Designing a minibinder for a LytTR family regulator

The target is a LytTR family transcriptional regulator from Chitinophagaceae, or possibly one domain of it: MNLIHIPTNKGVKVVMPQNIIRIEASSSYCKVYFDNEYPLTVAKILHWFEEKLSDDFFYRIHRTHLVNRHFISEVSADYKLTLLNGEQFQVSKRKKNMFRSKVA

Its site includes a stretch around I45 and H47, a patch formed by A25, S27 and S28, and two basic segments, R60 to T64 and Q90 to K95.

The binder has 92 residues, and its first parent sequence is: MPEELSDKDVDLLLQFVFDVIEPLLQSDDPNLRRAGSQMMRMLEQFAGDEDDDEEAIYRFFQQIIDFLERNGLTEEARELRRRLIRALRRNQ

Co-folded model of the target and the binder:
């Protein structure tokens, strides 16, 4: 288990990656969504998270979305993801080949 | 053969756009503040757009470049264009 140290406006938050559901890029920041905590706003680009998190488990499905595979409950034939919490995300056209290679 | 911008390059280009916006929003010149506000709206709309193909991404950066030029921010437009061209050449 590799902890990630996320800078925040209040200091540094030490996070277990398995608790991260997804990360969403918005304007100049990202929001980190957790299974059991409030979302965290981080002044980093989404690629910063991709460098810190394992690409075996965190998939860039859109220029604005990085999703933890462990929270995906269903993948439709047209690559719409349903998460365990019921949220749905469409894998973008340019990401479908990468996503297909990662899933069976 | 990837002829598209990488995720890293798109993220870095967007960061540059934000870096241009920030001082505009802080400017004493109300025209520059208005330009910064409009660019922020363009950036926010792009972030919310589900359309994520290469043409949409390229079109967004061209729109920003054109906006910068129309508002007399020619050095910023030139720099964004240079970065966009470099990123396209790195898409190997």
């Amino acid at each position: 288990m590799n902890l990630i140290h996320i800078p925040t406006n209040k200091g540094v938050k030490v996070v277990m990656p398995q608790n991260i559901i997804r990360i969403e890029a918005s304007s100049s920041y990202c929001k980190v969504y957790f299974d059991n905590e409030y979302p965290l706003t981080v002044a980093k680009i989404l690629h910063w998270f991709e460098e810190k998190l394992s690409d075996d488990f965190f998939y860039r499905i859109h220029r604005t979305h990085l999703v933890n595979r462990h929270f995906i409950s269903e993948v439709s034939a047209d690559y719409k993801l349903t998460l365990l919490n019921g949220e749905q995300f469409q894998v973008s056209k340019r990401k479908k080949n990468m996503f297909r290679s990662k899933v069976a | 053969m990837p002829e598209e911008l990488s995720d890293k390059d798109v993220d870095l280009l967007l960061q540059f756009v934000f870096d241009v916006i920030e001082p505009l929003l802080q400017s004493d010149d109300p025209n520059l503040r208005r330009a910064g506000s409009q660019m922020m709206r363009m950036l926010e709309q792009f972030a919310g757009d589900e359309d994520d193909d290469e043409e949409a991404i390229y079109r967004f950066f061209q729109q920003i470049i054109d906006f910068l030029e129309r508002n007399g921010l020619t050095e910023e437009a030139r720099e964004l264009r240079r970065r966009l061209i470099r990123a396209l050449r790195r898409n190997q």

All structures here are predictions, and each effect on binding comes from scoring a modelled interface, with nothing measured.

1. What does F46W+I57Q, in binder helices 2 and 3, do? The mutant scores about level with the parent sequence, which stays. W46 keeps the packing and backbone hydrogen bond to target R63, while Q57 only grazes target R94, where isoleucine rested. Binder D52 loses target R63, but new contacts from binder A47 and E50 may compensate.

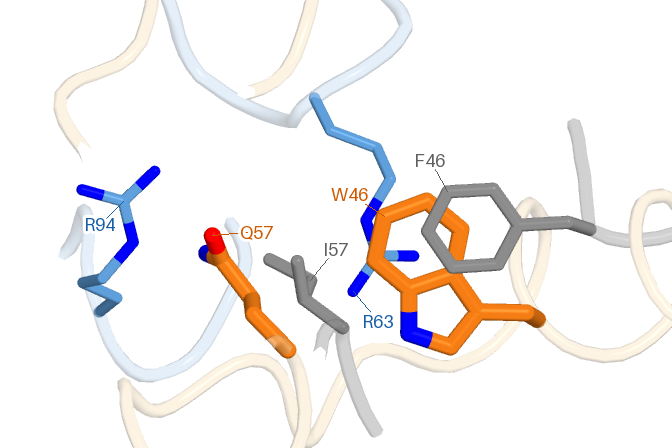
F46W+I57Q beside target R63 and R94, with old side chains gray, new ones orange and target residues blue. Only one of the repeated predictions is pictured each time, with dashes for its possible hydrogen bonds; the discussion ignores those that don't recur across predictions.

2. How does F46Y+D52Q+I57V fare? It scores below the parent sequence and is dropped. The model cannot place it reliably, so its contacts are unknown. Binder D52, in the loop after helix 2, forms salt bridges with target R63 and R94 in the parent, and losing that charge is one possible cause.

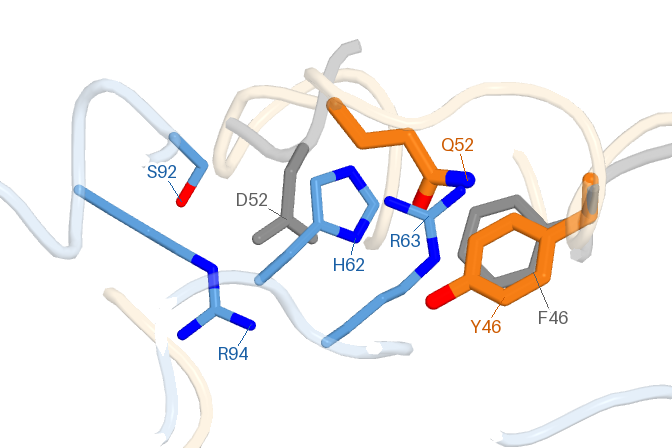
D52Q and F46Y, overlaid on the parent's pose, with target H62, R63, S92 and R94.

3. What follows from R41A+G48Q+E50N, in helix 2 and the next loop? This mutant scores far above the parent sequence and replaces it. Binder positions 41 and 48 make no lasting target contact before or after. Binder E50 bonded to target H62 through its backbone; N50 hydrogen bonds to H62, lies against target Q90 and pairs backbones with target K93. Binder D51 also gains a salt bridge to K93. The shorter, neutral amide may seat the loop better, though its effect is not isolated.

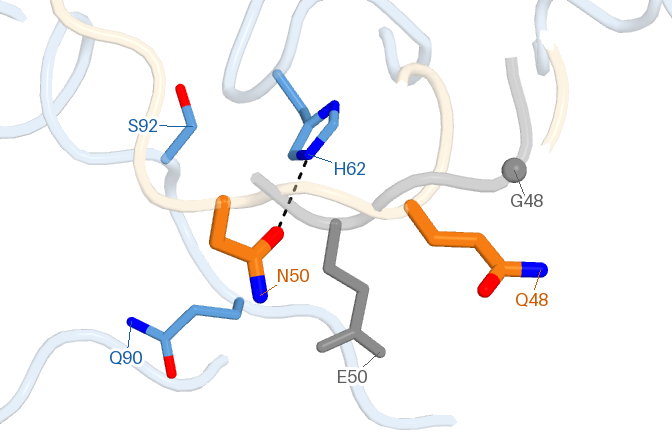
E50N and G48Q with target H62, Q90 and S92.

4. How does the model judge F18Y+D52N? It finds binding far less likely, and neither edit is kept. In helix 1, Y18 covers target S27 and S28 as phenylalanine did. Binder D52 had a salt bridge to target R63 and hydrogen bonds to target S92 and the K93 and R94 backbone; N52 manages only a hydrogen bond to R63. Backbone NH groups suit a carboxylate, which may explain why a similarly sized amide is no substitute.

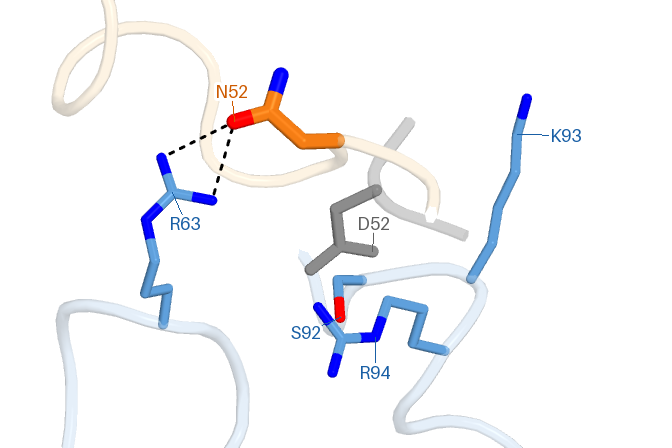
D52N with target R63, S92, K93 and R94.

5. What about F46R+D51S? The pair is computed to be strongly unfavorable and is discarded. Binder F46 lay against target R63, and binder D51 paired with target K93. Neither replacement holds a contact, and the binder shifts position. Adding a positive charge while removing a negative one probably suits this basic surface poorly.

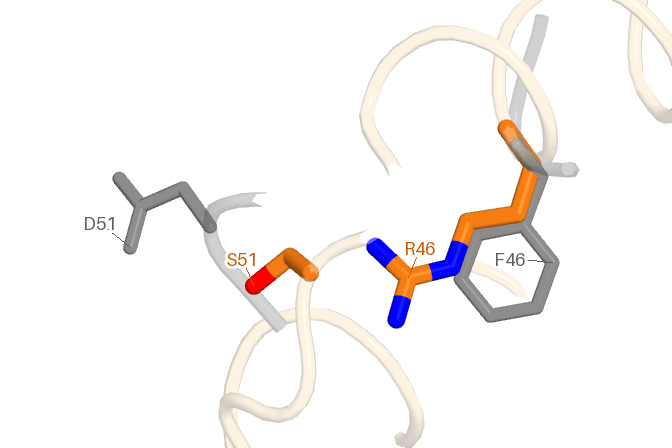
F46R+D51S, with the parent overlaid on the mutant's pose.

6. Where does E3V+N50Q land? It scores far below the parent sequence, which stands. Binder position 3 has no stable target contact with either residue. Q50 merely brushes target H62, giving up asparagine's hydrogen bonds and its packing against target Q90. One extra methylene may be too much for this loop's fit.

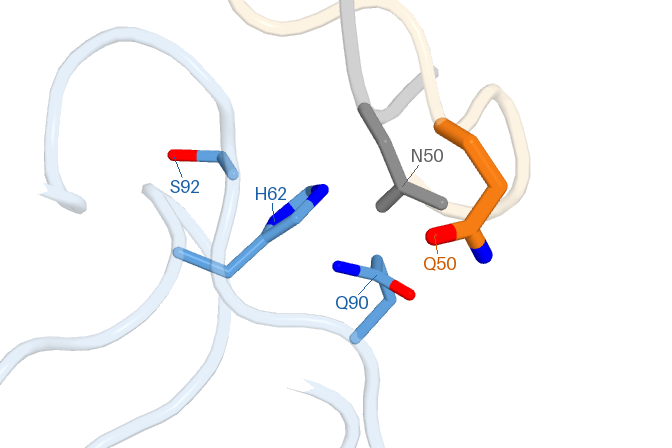
N50Q with target H62, Q90 and S92.

7. What is the effect of F18L+D52E? By the model, the mutant is much less likely to bind, so it is set aside. L18 still meets target S27 and S28. E52 forms salt bridges with target R63 and R94 but lacks aspartate's side-chain hydrogen bonds to the target's S92 to R94 segment, and binder D51 loses target K93. Charge alone seems insufficient at position 52.

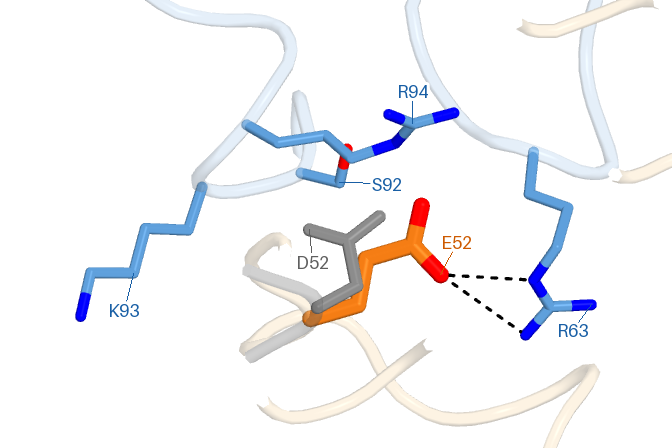
D52E with target R63, S92, K93 and R94.

8. How does F46Y+N50A+I57W compare? It scores far below the parent sequence and is not retained. No dependable pose emerges to explain why. Alanine cannot make the side-chain hydrogen bond from binder N50 to target H62, but either enlarged side chain could also contribute.

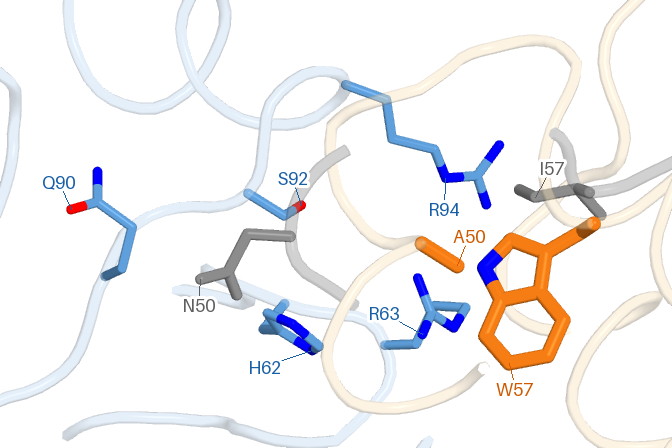
N50A and I57W, overlaid on the parent's pose, with target H62, R63, Q90, S92 and R94.

9. What happens with E3D+D52E? It is computed to be highly unfavorable, leaving the parent sequence unchanged. Binder position 3 still holds no target contact. E52 again pairs with target R63 and R94 while the hydrogen bond to target S92 and binder D51's salt bridge disappear. The same pattern with a different partner edit suggests that glutamate is too long here.

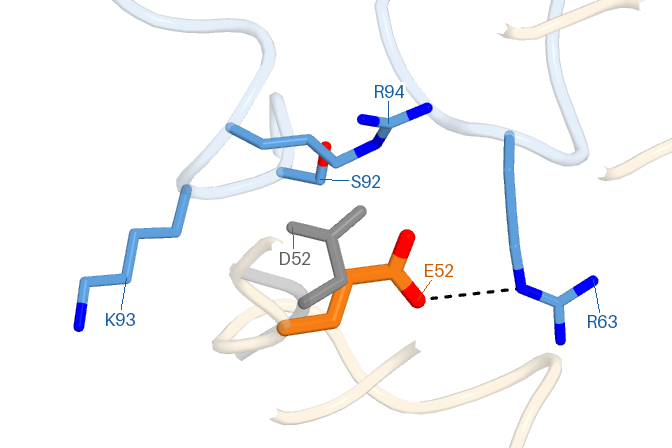
D52E beside target R63, S92, K93 and R94.

10. What does D7Q+Q15W+D52E bring? Binding becomes far less likely in the model, and the mutant is dropped. Its placement is too uncertain to read contacts from. Besides repeating D52E, it removes the charge that paired binder D7 with target R94 and K95, and adds bulk where binder Q15 met target I45. Any of these might matter.

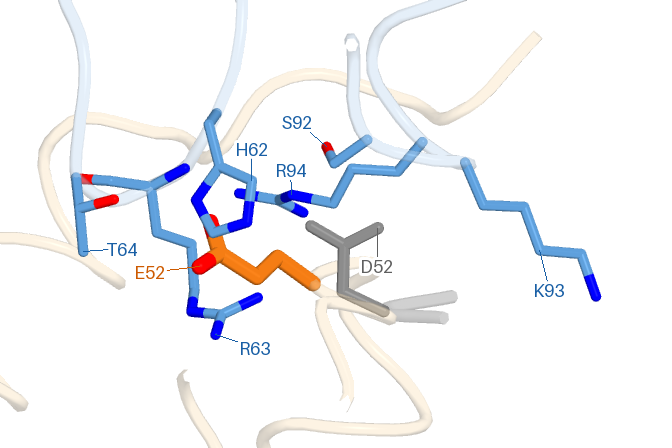
D52E, overlaid on the parent's pose, with target H62, R63, T64, S92, K93 and R94.

11. How does E4L+L43G, in the N-terminal loop and helix 2, turn out? It is computed to be favorable and becomes the parent sequence. Neither position steadily touches the target, before or after. Binder E3 gains a salt bridge to target R94 while binder D52 stops packing against that arginine. The effect may be indirect; the contacts do not clearly explain it.

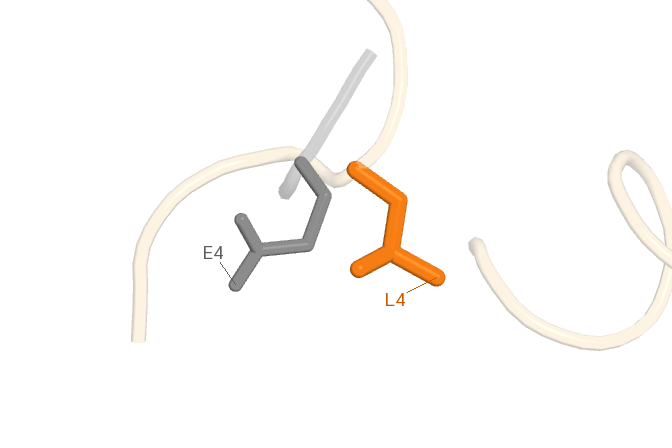
A close view of E4L.

12. What comes of V10E+A47M, in helices 1 and 2? The mutant scores above the parent sequence, and both edits carry forward. V10 hardly reached target R94, whereas E10 forms salt bridges with target R63 and R94. A47 only skimmed the target, whereas M47 settles against target A25 and T64. Added charge pairing and nonpolar reach plausibly outweigh the lost bridges from binder D7 to R94 and binder D52 to R63, though the two edits cannot be credited separately.

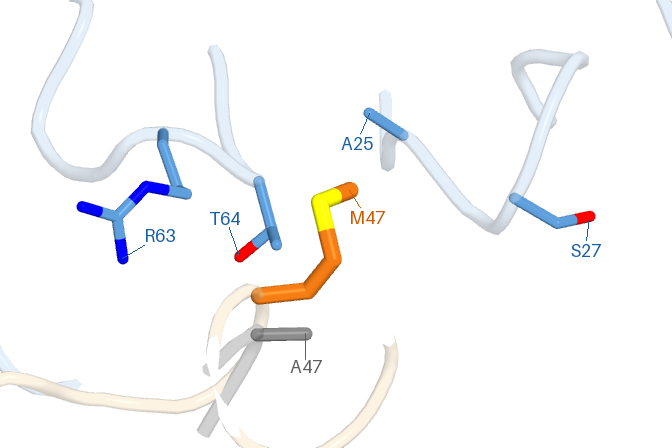
A47M with target A25, S27, R63 and T64.

13. Where does L12E+D49S+R78E stand? It is computed to be roughly neutral and is not adopted. E12 loses most of leucine's contact with target I45. S49 keeps the backbone hydrogen bond to target H62 and adds one to target R63, while position 78, in binder helix 4, remains without a stable contact. Small gains and losses may cancel.

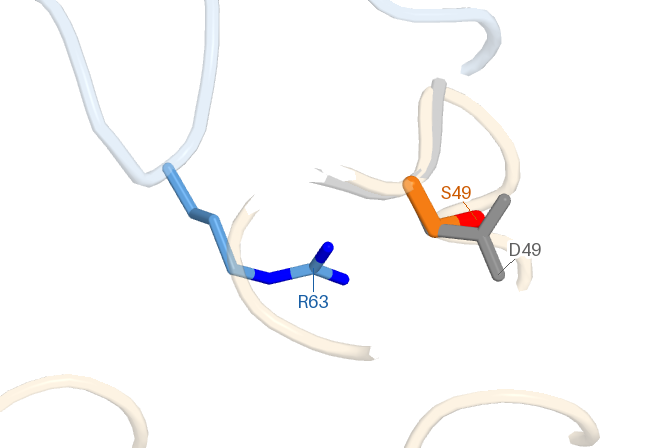
D49S with target R63.

14. What does the model make of F18S+I57W? It scores the mutant far below the parent sequence, which is kept. Binder F18 spanned target S27 and S28; S18 reaches only S28, though it hydrogen bonds to that backbone. W57 leans on target R63, whereas isoleucine met target R94, and binder L12 loses target I45. A missing ring, added bulk or both may disturb the fit.

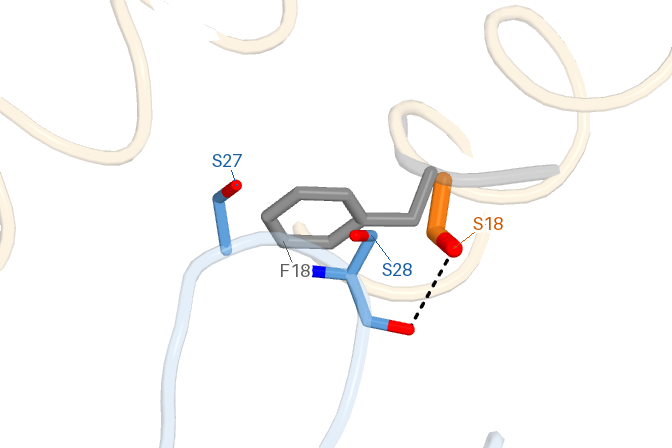
F18S with target S27 and S28, the parent overlaid on the mutant's pose.

15. How does L5D+D52W perform? It is computed to be very unfavorable and is discarded. Binder position 5 loses its faint contact with target R94. W52 only grazes target R63 and R94, with none of aspartate's hydrogen bonds, and binder N50 leaves target Q90. A bulky indole seems ill suited to this polar spot.

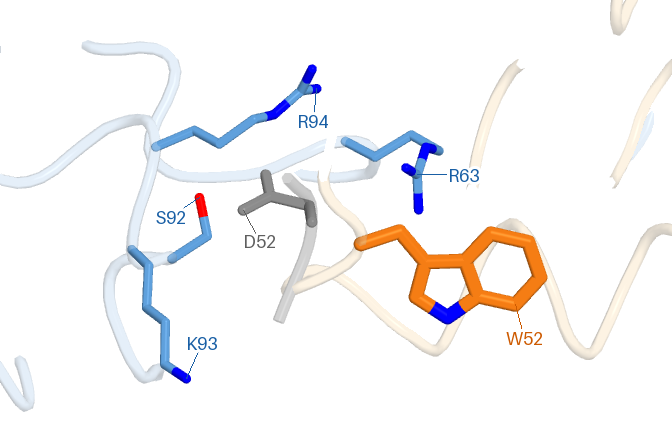
D52W with target R63, S92, K93 and R94.

16. What results from F18N+D53I? The mutant is far less likely to bind, by the model, and the parent sequence stays. Without a trustworthy pose, the cause is uncertain. The edits remove the ring that covered target S27 and S28 and an acidic loop residue near target R94.

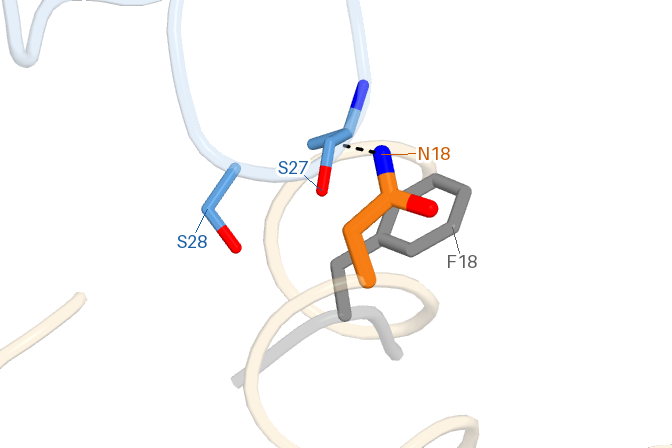
F18N with target S27 and S28.

The best design is mutant 12, which carries E4L+V10E+R41A+L43G+A47M+G48Q+E50N. It scores far above the start and has a confidently predicted interface. Its sequence is: MPELLSDKDEDLLLQFVFDVIEPLLQSDDPNLRRAGSQMMAMGEQFMQDNDDDEEAIYRFFQQIIDFLERNGLTEEARELRRRLIRALRRNQ

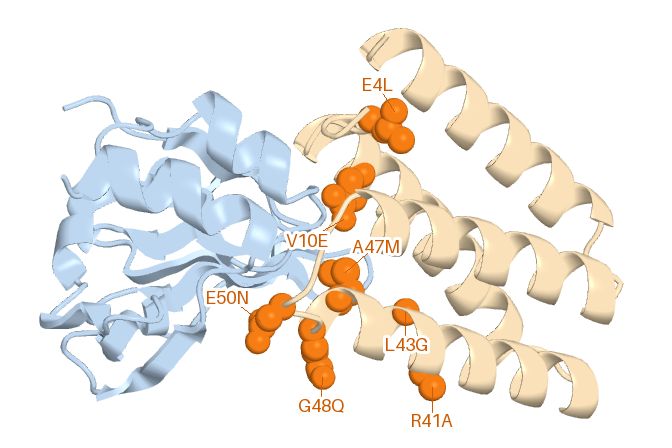
The final complex, with the target pale blue, the binder pale orange and side chains that differ from the start as orange spheres.

The predictions favor a binder loop with short polar side chains: N50 against target H62, Q90 and K93, D51 paired with target K93, and D52 hydrogen bonded to target S92 and the backbone after it. They also favor acidic partners for the target's basic residues, with binder E3, E10 and E54 at R94, E10 also at R63, D7 at K95 and D11 at R60. Packing comes from binder F18 at target S27 and S28, F46 at target R63, M47 at target A25 and T64, I57 at target R94, and L12 and Q15 at target I45.

The predictions argue against lengthening or neutralizing binder D52, swapping N50 for glutamine or alanine, replacing F18, or making the surface facing target R63 and K93 more positive. Every mutant combines edits, so each of these preferences remains an inference.